# Side-chain swaps in a minibinder against an HU family DNA-binding protein

The target is an HU family DNA-binding protein from uncultured Alistipes sp.

Target sequence: MKSVIENCIKPLKNDKTMTKDELATKVAQKCGLSHSDALRAIEGMMTVMSGAFSSGENIYLRGFGTFKIVLRQAKNGRDISRNQEVSIPEHHAVKFIPCSRLKERVRKSNRCQH

Starting minibinder: GKKVFSEDEEDDADFAIFINNEIIAKAARKGDEKIVEEAYQRLKEIAKNFPKNARDMAEHYREDYDGLARKYFDKLLEFAKEVEQ

A model of the two together, with the target as the first chain:
């Protein structure tokens, strides 16, 4: 049981994925903050952003990108198992749109790696 | 000729592109094509200097809208592609 779980998470530990805790460490170093202060600011940001998204608000971050609330239109679909038309109601979603400078920076980095 | 824009100028253009696409989306939902057309004309002016930025944003918007809004996002997309050529 333990070895199965360890094998399932092993790729994630070696993957290029930064956790919130690791992000807080880097923010603390860059801004001259304690780790606890940086973590608290990040958690506060997440809370404020979640509230904004829940109220239909976009978050525009100049030089970085936009968290945009999109309203998916109501439509009719087909329930394949029942061969019946179903109604898919109107709903909200959040998407992130990088600014052009960020998009190009990421694109150039990928071209330099194999 | 070909102008070189500062990061601030490009960031300003990106914001103007975002705001006017939002105006199109909201006004189109209300059926106010006059407001949609006015925002589209502003987007065309911006796209003359920032066609790639305008094209990229129009592609995102057309994915999520239909009807009048999508018609205008498609118009902007085609205009920006012409300017890029």
């Amino acid at each position: 049981m333990k070895s199965v779980i360890e094998n399932c998470i092993k790729p994630l530990k070696n993957d290029k994925t930064m956790t919130k805790d690791e992000l807080a460490t880097k923010v603390a170093q860059k801004c001259g903050l304690s780790h606890s202060d940086a973590l608290r600011a990040i958690e506060g940001m997440m809370t404020v952003m979640s509230g904004a998204f829940s109220s239909g608000e976009n978050i525009y971050l100049r030089g970085f990108g936009t968290f945009k609330i999109v309203l998916r239109q109501a439509k009719n679909g087909r329930d394949i198992s029942r061969n019946q038309e179903v109604s898919i109601p109107e709903h909200h979603a959040v998407k992130f749109i990088p600014c052009s400078r960020l998009k190009e920076r990421v694109r150039k980095s990928n071209r330099c790696q194999h | 000729g070909k102008k070189v824009f500062s990061e601030d100028e490009e960031d300003d253009a990106d914001f103007a592109i975002f705001i006017n696409n939002e105006i199109i989306a909201k006004a189109a939902r209300k059926g106010d094509e006059k407001i949609v057309e006015e925002a589209y004309q502003r987007l065309k002016e911006i796209a003359k200097n920032f066609p790639k930025n305008a094209r990229d944003m129009a592609e995102h918007y057309r994915e999520d809208y239909d009807g009048l809004a999508r018609k205008y996002f498609d118009k902007l997309l085609e205009f920006a592609k012409e300017v890029e050529q």

All structures and outcomes here come from computation, and none has been measured in an experiment.

## Glu7→Lys + Asp66→Gly

This variant scores about level with the parent sequence, so neither swap is kept. In the binder's first helix, Glu7 forms a salt bridge with target Arg101, which Lys7 only grazes. Binder Glu10 picks up that bridge, which may offset the loss. Glycine at loop position 66 gives up a contact with target Gln73.

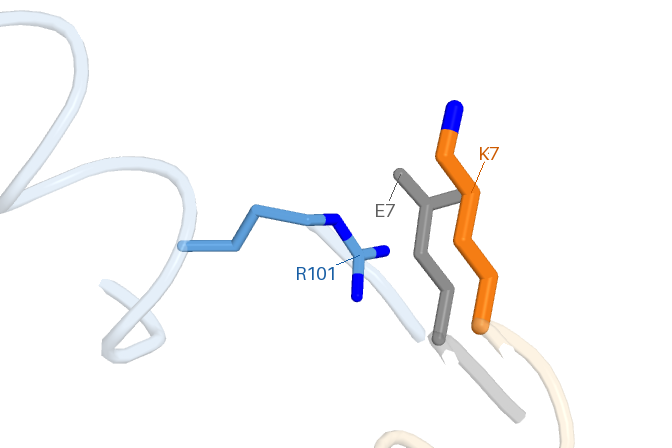
Glu7→Lys beside target Arg101, with the old side chain in gray, the new one in orange and target residues in blue. The close-ups each come from a single predicted structure, whose polar contacts are dashed; some don't hold up in repeat predictions, and the text doesn't count them.

## Asp14→Phe + Glu22→Ala

The pair makes no appreciable difference and is set aside. Both swaps are in the first helix. Asp14 hardly reaches the target, whereas Phe14 settles against target Tyr60, Gly65, Thr66, Ile97, Pro98 and Cys99. Ala22, however, cannot make the glutamate's hydrogen bond to target Asn58 or its salt bridge to Lys68, and binder Phe15 and Phe18 each lose an interaction with Tyr60. The gains and losses may cancel.

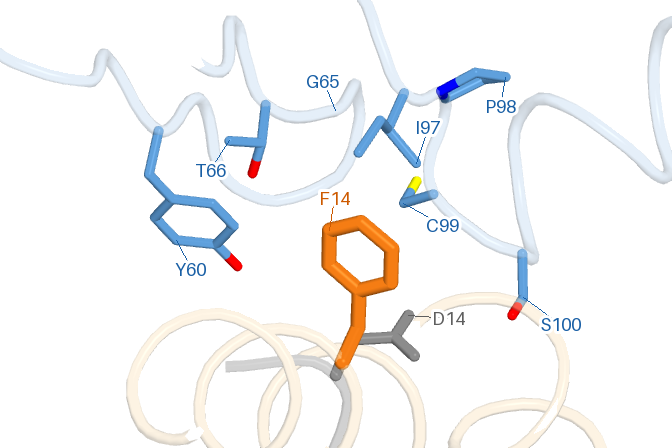
Asp14→Phe with target Tyr60, Gly65, Thr66 and Ile97 through Ser100.

## Arg29→Trp + Tyr61→Glu

Together these swaps score below the parent sequence and are dropped. Arg29, in the first helix, pairs with target Glu90, and Tyr61, in the third, rests against target Lys68. The variant removes both the positive charge and the tyrosine ring. It cannot be placed reliably on the target, so its contacts are unknown, and either swap could be responsible.

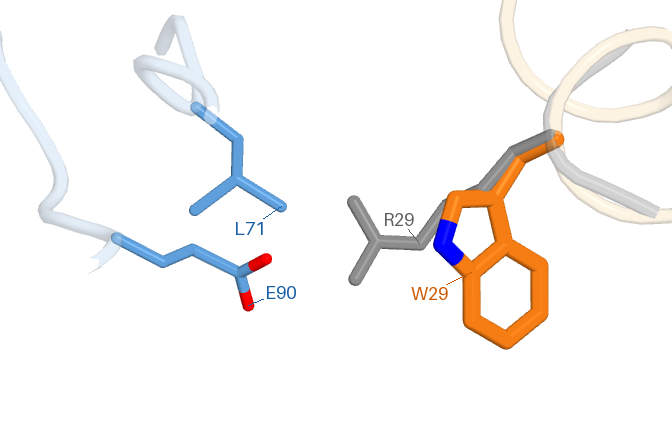
Arg29→Trp near target Leu71 and Glu90, with the variant overlaid on the earlier design's pose.

## Asp11→Tyr + Asp66→Gln

This variant scores above the parent sequence and takes its place. Asp11, in the first helix, touches target Arg62 and forms a salt bridge with Arg101. Tyr11 lies against both arginines and Gly63, while binder Glu10 supplies a bridge to Arg101. Aromatic rings often sit well against arginine, which may help here. Gln66 retains the contact with target Gln73, and this variant alone cannot divide the credit between the swaps.

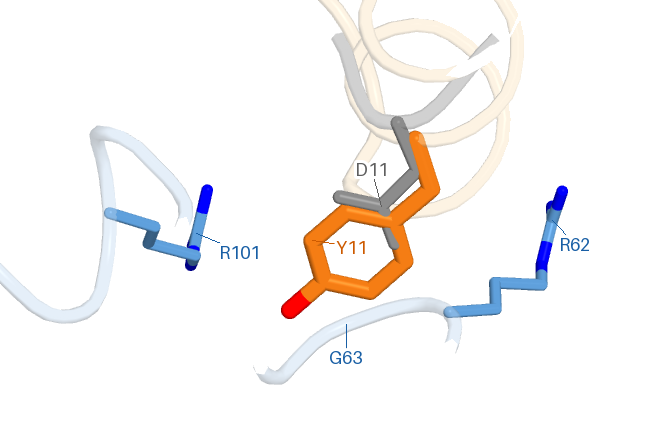
Asp11→Tyr with target Arg62, Gly63 and Arg101.

## Glu7→Asp

Shortening this side chain scores below the parent sequence, so Glu7 stays. The glutamate leans on target Arg101 and pairs with its charge, but the aspartate variant yields no dependable model of the complex. A lost salt bridge is an unlikely full explanation, since the earlier Lys7 variant held level without one at this position. Aspartate's shorter reach or weaker preference for helices could matter.

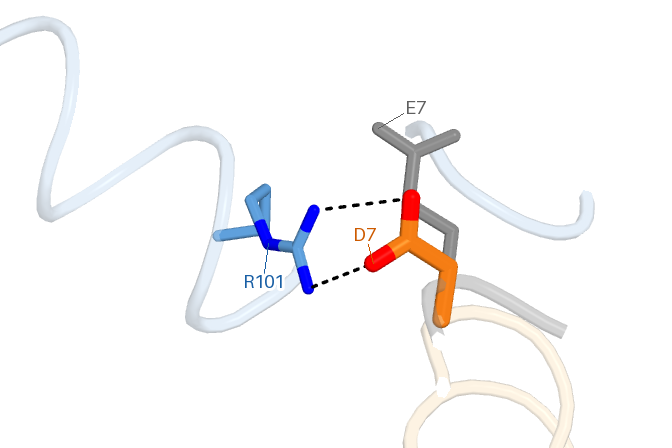
Glu7→Asp beside target Arg101.

## Asp56→Thr + Tyr61→Lys

The variant falls far below the parent sequence and is discarded. In the third helix, Asp56 makes a hydrogen bond to target Ser100 and a salt bridge to Lys103, while Tyr61 lies against Lys68. Threonine removes the negative charge, and lysine would put a positive one near Lys68. Either could hurt, though the predicted arrangement is too uncertain to show how.

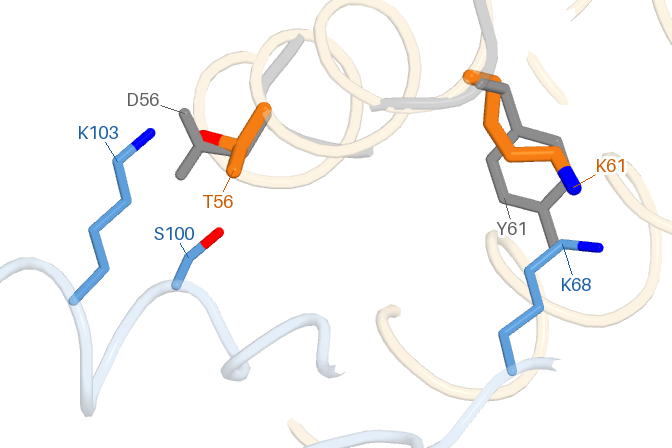
Asp56→Thr + Tyr61→Lys near target Lys68, Ser100 and Lys103, with the variant overlaid on the earlier design's pose.

## Phe18→Tyr + Lys52→Arg

These swaps score far above the parent sequence, and both are carried forward. In the first helix, Tyr18 preserves the ring's contacts with target Tyr60 and Thr66, and its hydroxyl can turn a simple contact with Asn58 into a hydrogen bond. In the third helix, Lys52 only brushes target Ser100 in the parent sequence, whereas Arg52 forms a salt bridge with Glu104. Each conservative swap adds a polar interaction, and either or both may account for the gain.

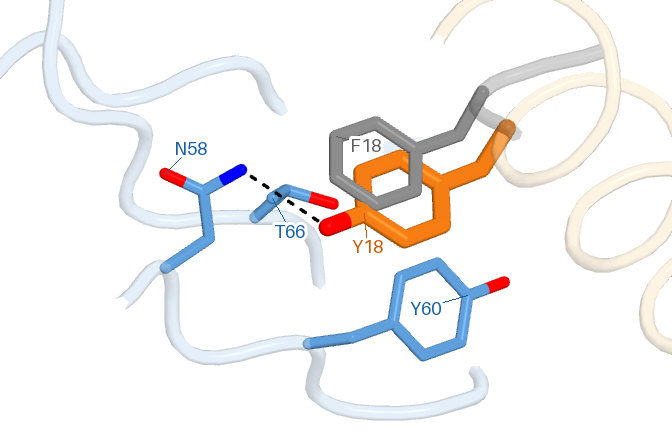
Phe18→Tyr with target Asn58, Tyr60 and Thr66.

## Tyr61→Asp

On its own, this swap scores far below the parent sequence and is rejected. The tyrosine ring lies against target Lys68, and with aspartate there is no trustworthy placement of the binder. An acid might seem a natural partner for lysine, but glutamate, lysine and aspartate at position 61 have all appeared in losing variants. The site probably needs the ring's broad surface more than a charge.

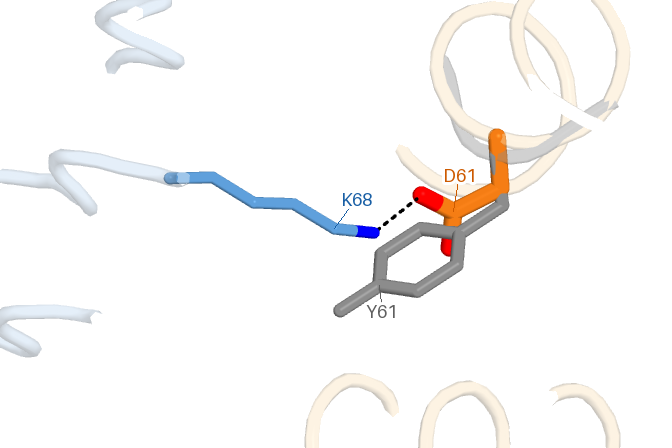
Tyr61→Asp beside target Lys68.

## Glu10→Val + Asp64→Ser

The result is far below the parent sequence, which stays unchanged. Val10, in the first helix, still touches target Arg101 but cannot form the glutamate's salt bridge. Ser64, in the third, keeps the contact with target Val70 but loses the bridge to Lys95. New hydrogen bonds from binder Asp14 and Asn53 to target Ser100 replace one from Asp56. Removing two charge pairs from this basic surface is a plausible cause, though their separate costs are unknown.

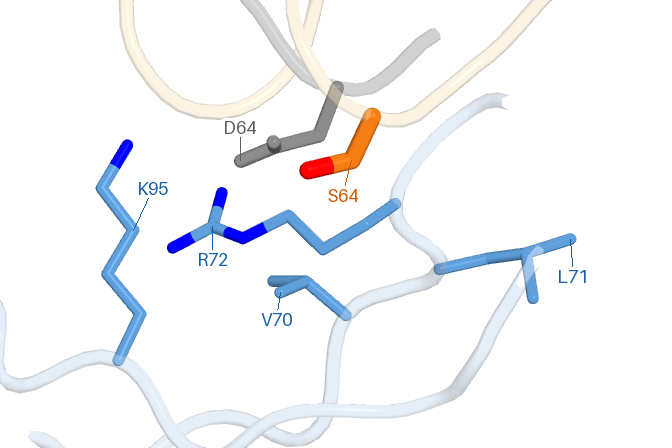
Asp64→Ser with target Val70, Leu71, Arg72 and Lys95.

## Glu7→Lys + His60→Pro

This combination scores above the parent sequence and replaces it. Lys7 rests against target Arg101, trading a salt bridge for neighboring positive charges. Pro60, in the third helix, keeps the histidine's backbone hydrogen bond to target Lys95 and its contact with Ile97. Nearby, binder Asp56 fits more closely against target Ser100 and Lys103, and binder Tyr61 reaches Ile97 as Met57 leaves it.

Proline often disrupts helices, but here it may reshape the local fit usefully. The earlier level result with Lys7 points toward Pro60, although neither swap is tested alone.

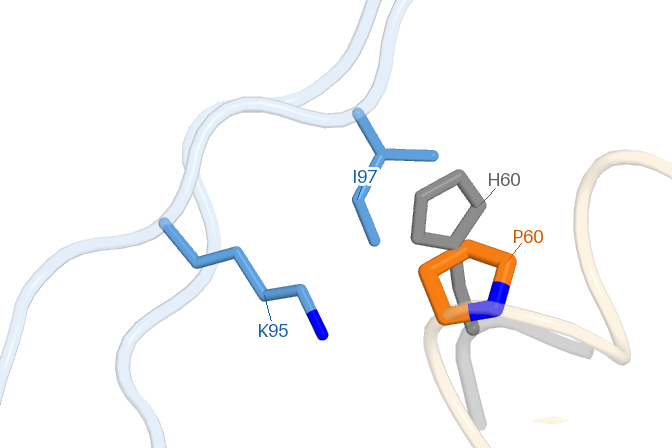
His60→Pro with target Lys95 and Ile97.

## Tyr11→Asp

Restoring the aspartate scores below the parent sequence, so Tyr11 is retained. Asp11 forms salt bridges with target Arg62 and Arg101, but gives up the tyrosine's contact with Gly63 and its close fit against Arg101. This single swap isolates the preference for tyrosine. With binder Asp8, Glu10 and Asp12 already nearby, covering the arginines seems more useful than adding another acid.

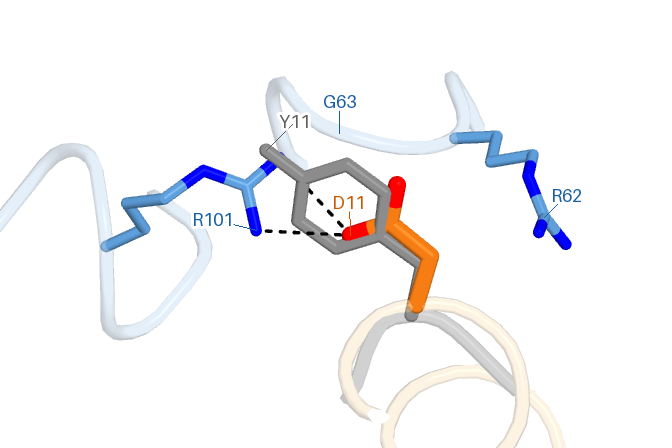
Tyr11→Asp with target Arg62, Gly63 and Arg101.

## Asp14→Glu + Asp56→Asn

Here the variant scores far below the parent sequence, and both swaps are dropped. The longer Glu14 gains hydrogen bonds to target Ser100, including its backbone. Asn56 still touches target Lys103 but loses both the salt bridge to it and the hydrogen bond to Ser100, and binder Tyr61 slips off target Ile97. Both variants that neutralize position 56 fare badly, suggesting that its charge matters, though each also carries a second swap.

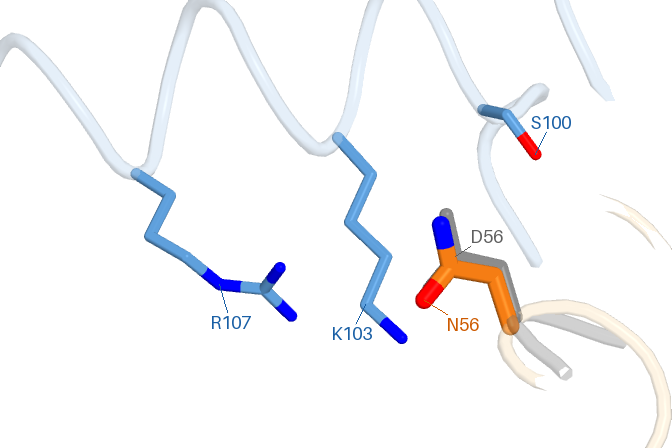
Asp56→Asn with target Ser100, Lys103 and Arg107.

## Asn21→Ser

Ser21 lifts the design above the parent sequence and is carried forward. Neither residue at this first-helix position makes a lasting contact with the target. Elsewhere, binder Met57 returns to target Ile97, and the salt bridge to target Lys68 passes from binder Glu22 to Asp64. The benefit may be indirect, as the contacts offer no clear explanation.

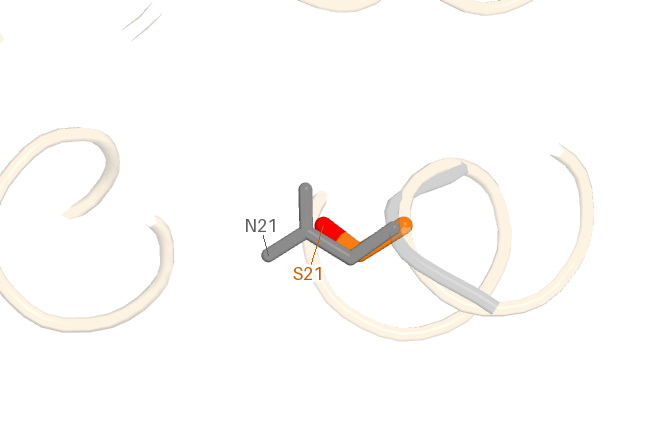
Asn21→Ser, with no target residue near enough to be drawn.

## Asp8→Phe

This swap scores below the parent sequence and is not adopted. Asp8, in the first helix, holds target Arg62 through a salt bridge and a backbone hydrogen bond, whereas Phe8 makes only glancing contact. Unlike Tyr11, this ring seems to find too little surface to make up for the polar interactions it removes.

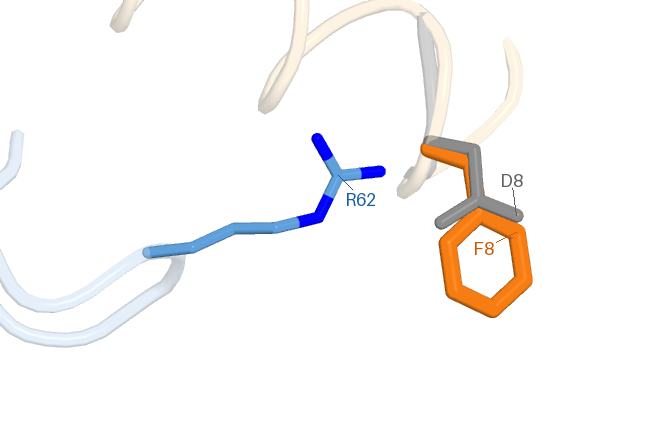
Asp8→Phe beside target Arg62.

## Gln41→Glu

The variant scores on a par with the parent sequence, which is kept. Position 41 is in the binder's second helix, where neither side chain consistently meets the target. An extra negative charge appears to offer little without a partner within reach.

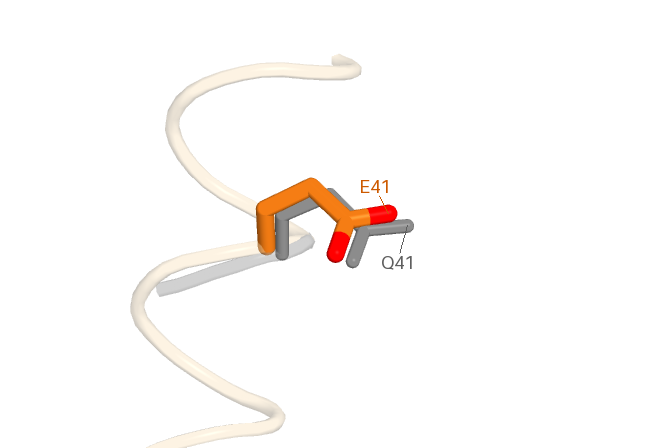
Gln41→Glu, with no target residue near enough to be drawn.

## Asp12→Trp + Tyr18→Phe

The pair scores far below the parent sequence and is discarded. In the first helix, Trp12 removes an acid that pairs with target Arg62, and Phe18 lacks the hydroxyl for the hydrogen bond to target Asn58. How the variant sits on the target is unresolved. Earlier designs give well-defined complexes with Phe18, which casts suspicion on the bulky Trp12, but both swaps may contribute.

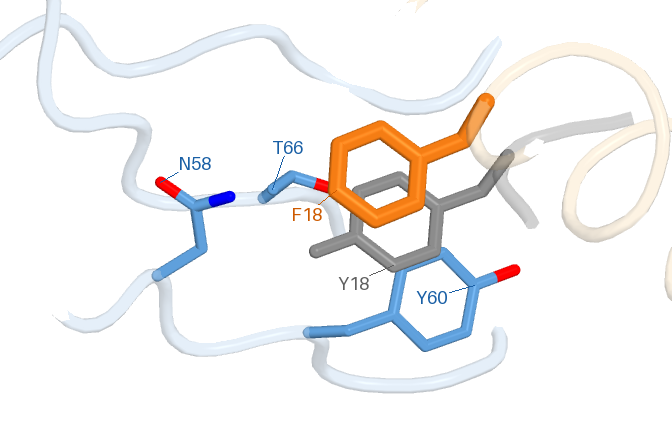
Tyr18→Phe near target Asn58, Tyr60 and Thr66.

## The resulting design

The best design carries Glu7→Lys + Asp11→Tyr + Phe18→Tyr + Asn21→Ser + Lys52→Arg + His60→Pro + Asp66→Gln. It scores far above the starting minibinder, and its interface is predicted with confidence.

Final sequence: GKKVFSKDEEYDADFAIYINSEIIAKAARKGDEKIVEEAYQRLKEIAKNFPRNARDMAEPYREDYQGLARKYFDKLLEFAKEVEQ

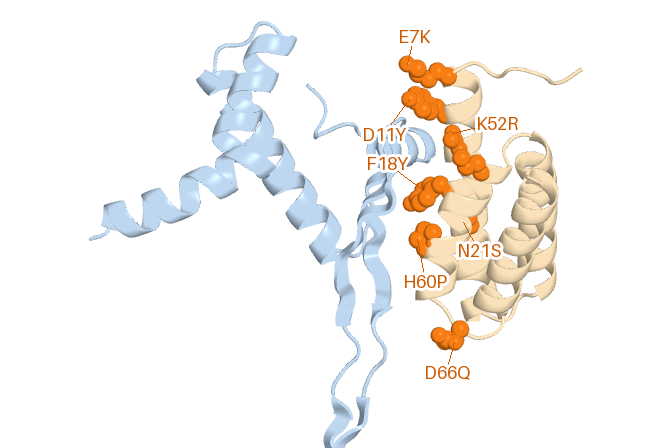
The whole final complex, with the target in pale blue, the binder in pale orange and side chains that differ from the start as orange spheres.

## What this target wants from a binder

The predictions favor acids placed where they can reach the target's basic residues. In the binder's first helix, Asp8 and Asp12 meet Arg62, and Glu10 meets Arg101. In the third, Asp56 and Glu59 meet Lys103, Glu63 and Asp64 meet Lys95, and Asp64 also reaches Lys68. Binder Arg52 supplies the opposite charge for target Glu104.

Among these charge pairs, the predictions favor aromatic rings. Binder Tyr11 covers target Arg62, Gly63 and Arg101, Phe15 and Tyr18 lie against Tyr60, and Tyr61 spans Lys68 and Ile97. Tyr18 also makes a hydrogen bond to target Asn58, while binder Met57 and Pro60 add nonpolar contact with Ile97. Ser21 is preferred to asparagine for reasons that remain unclear.

The predictions argue against aspartate at binder positions 7, 11 and 61, and against phenylalanine at 8. Removing the acids at 10, 12, 56 or 64 also looks risky, although that evidence comes from paired swaps. Even on this positively charged surface, an acid is a poor predicted trade for a well-seated ring.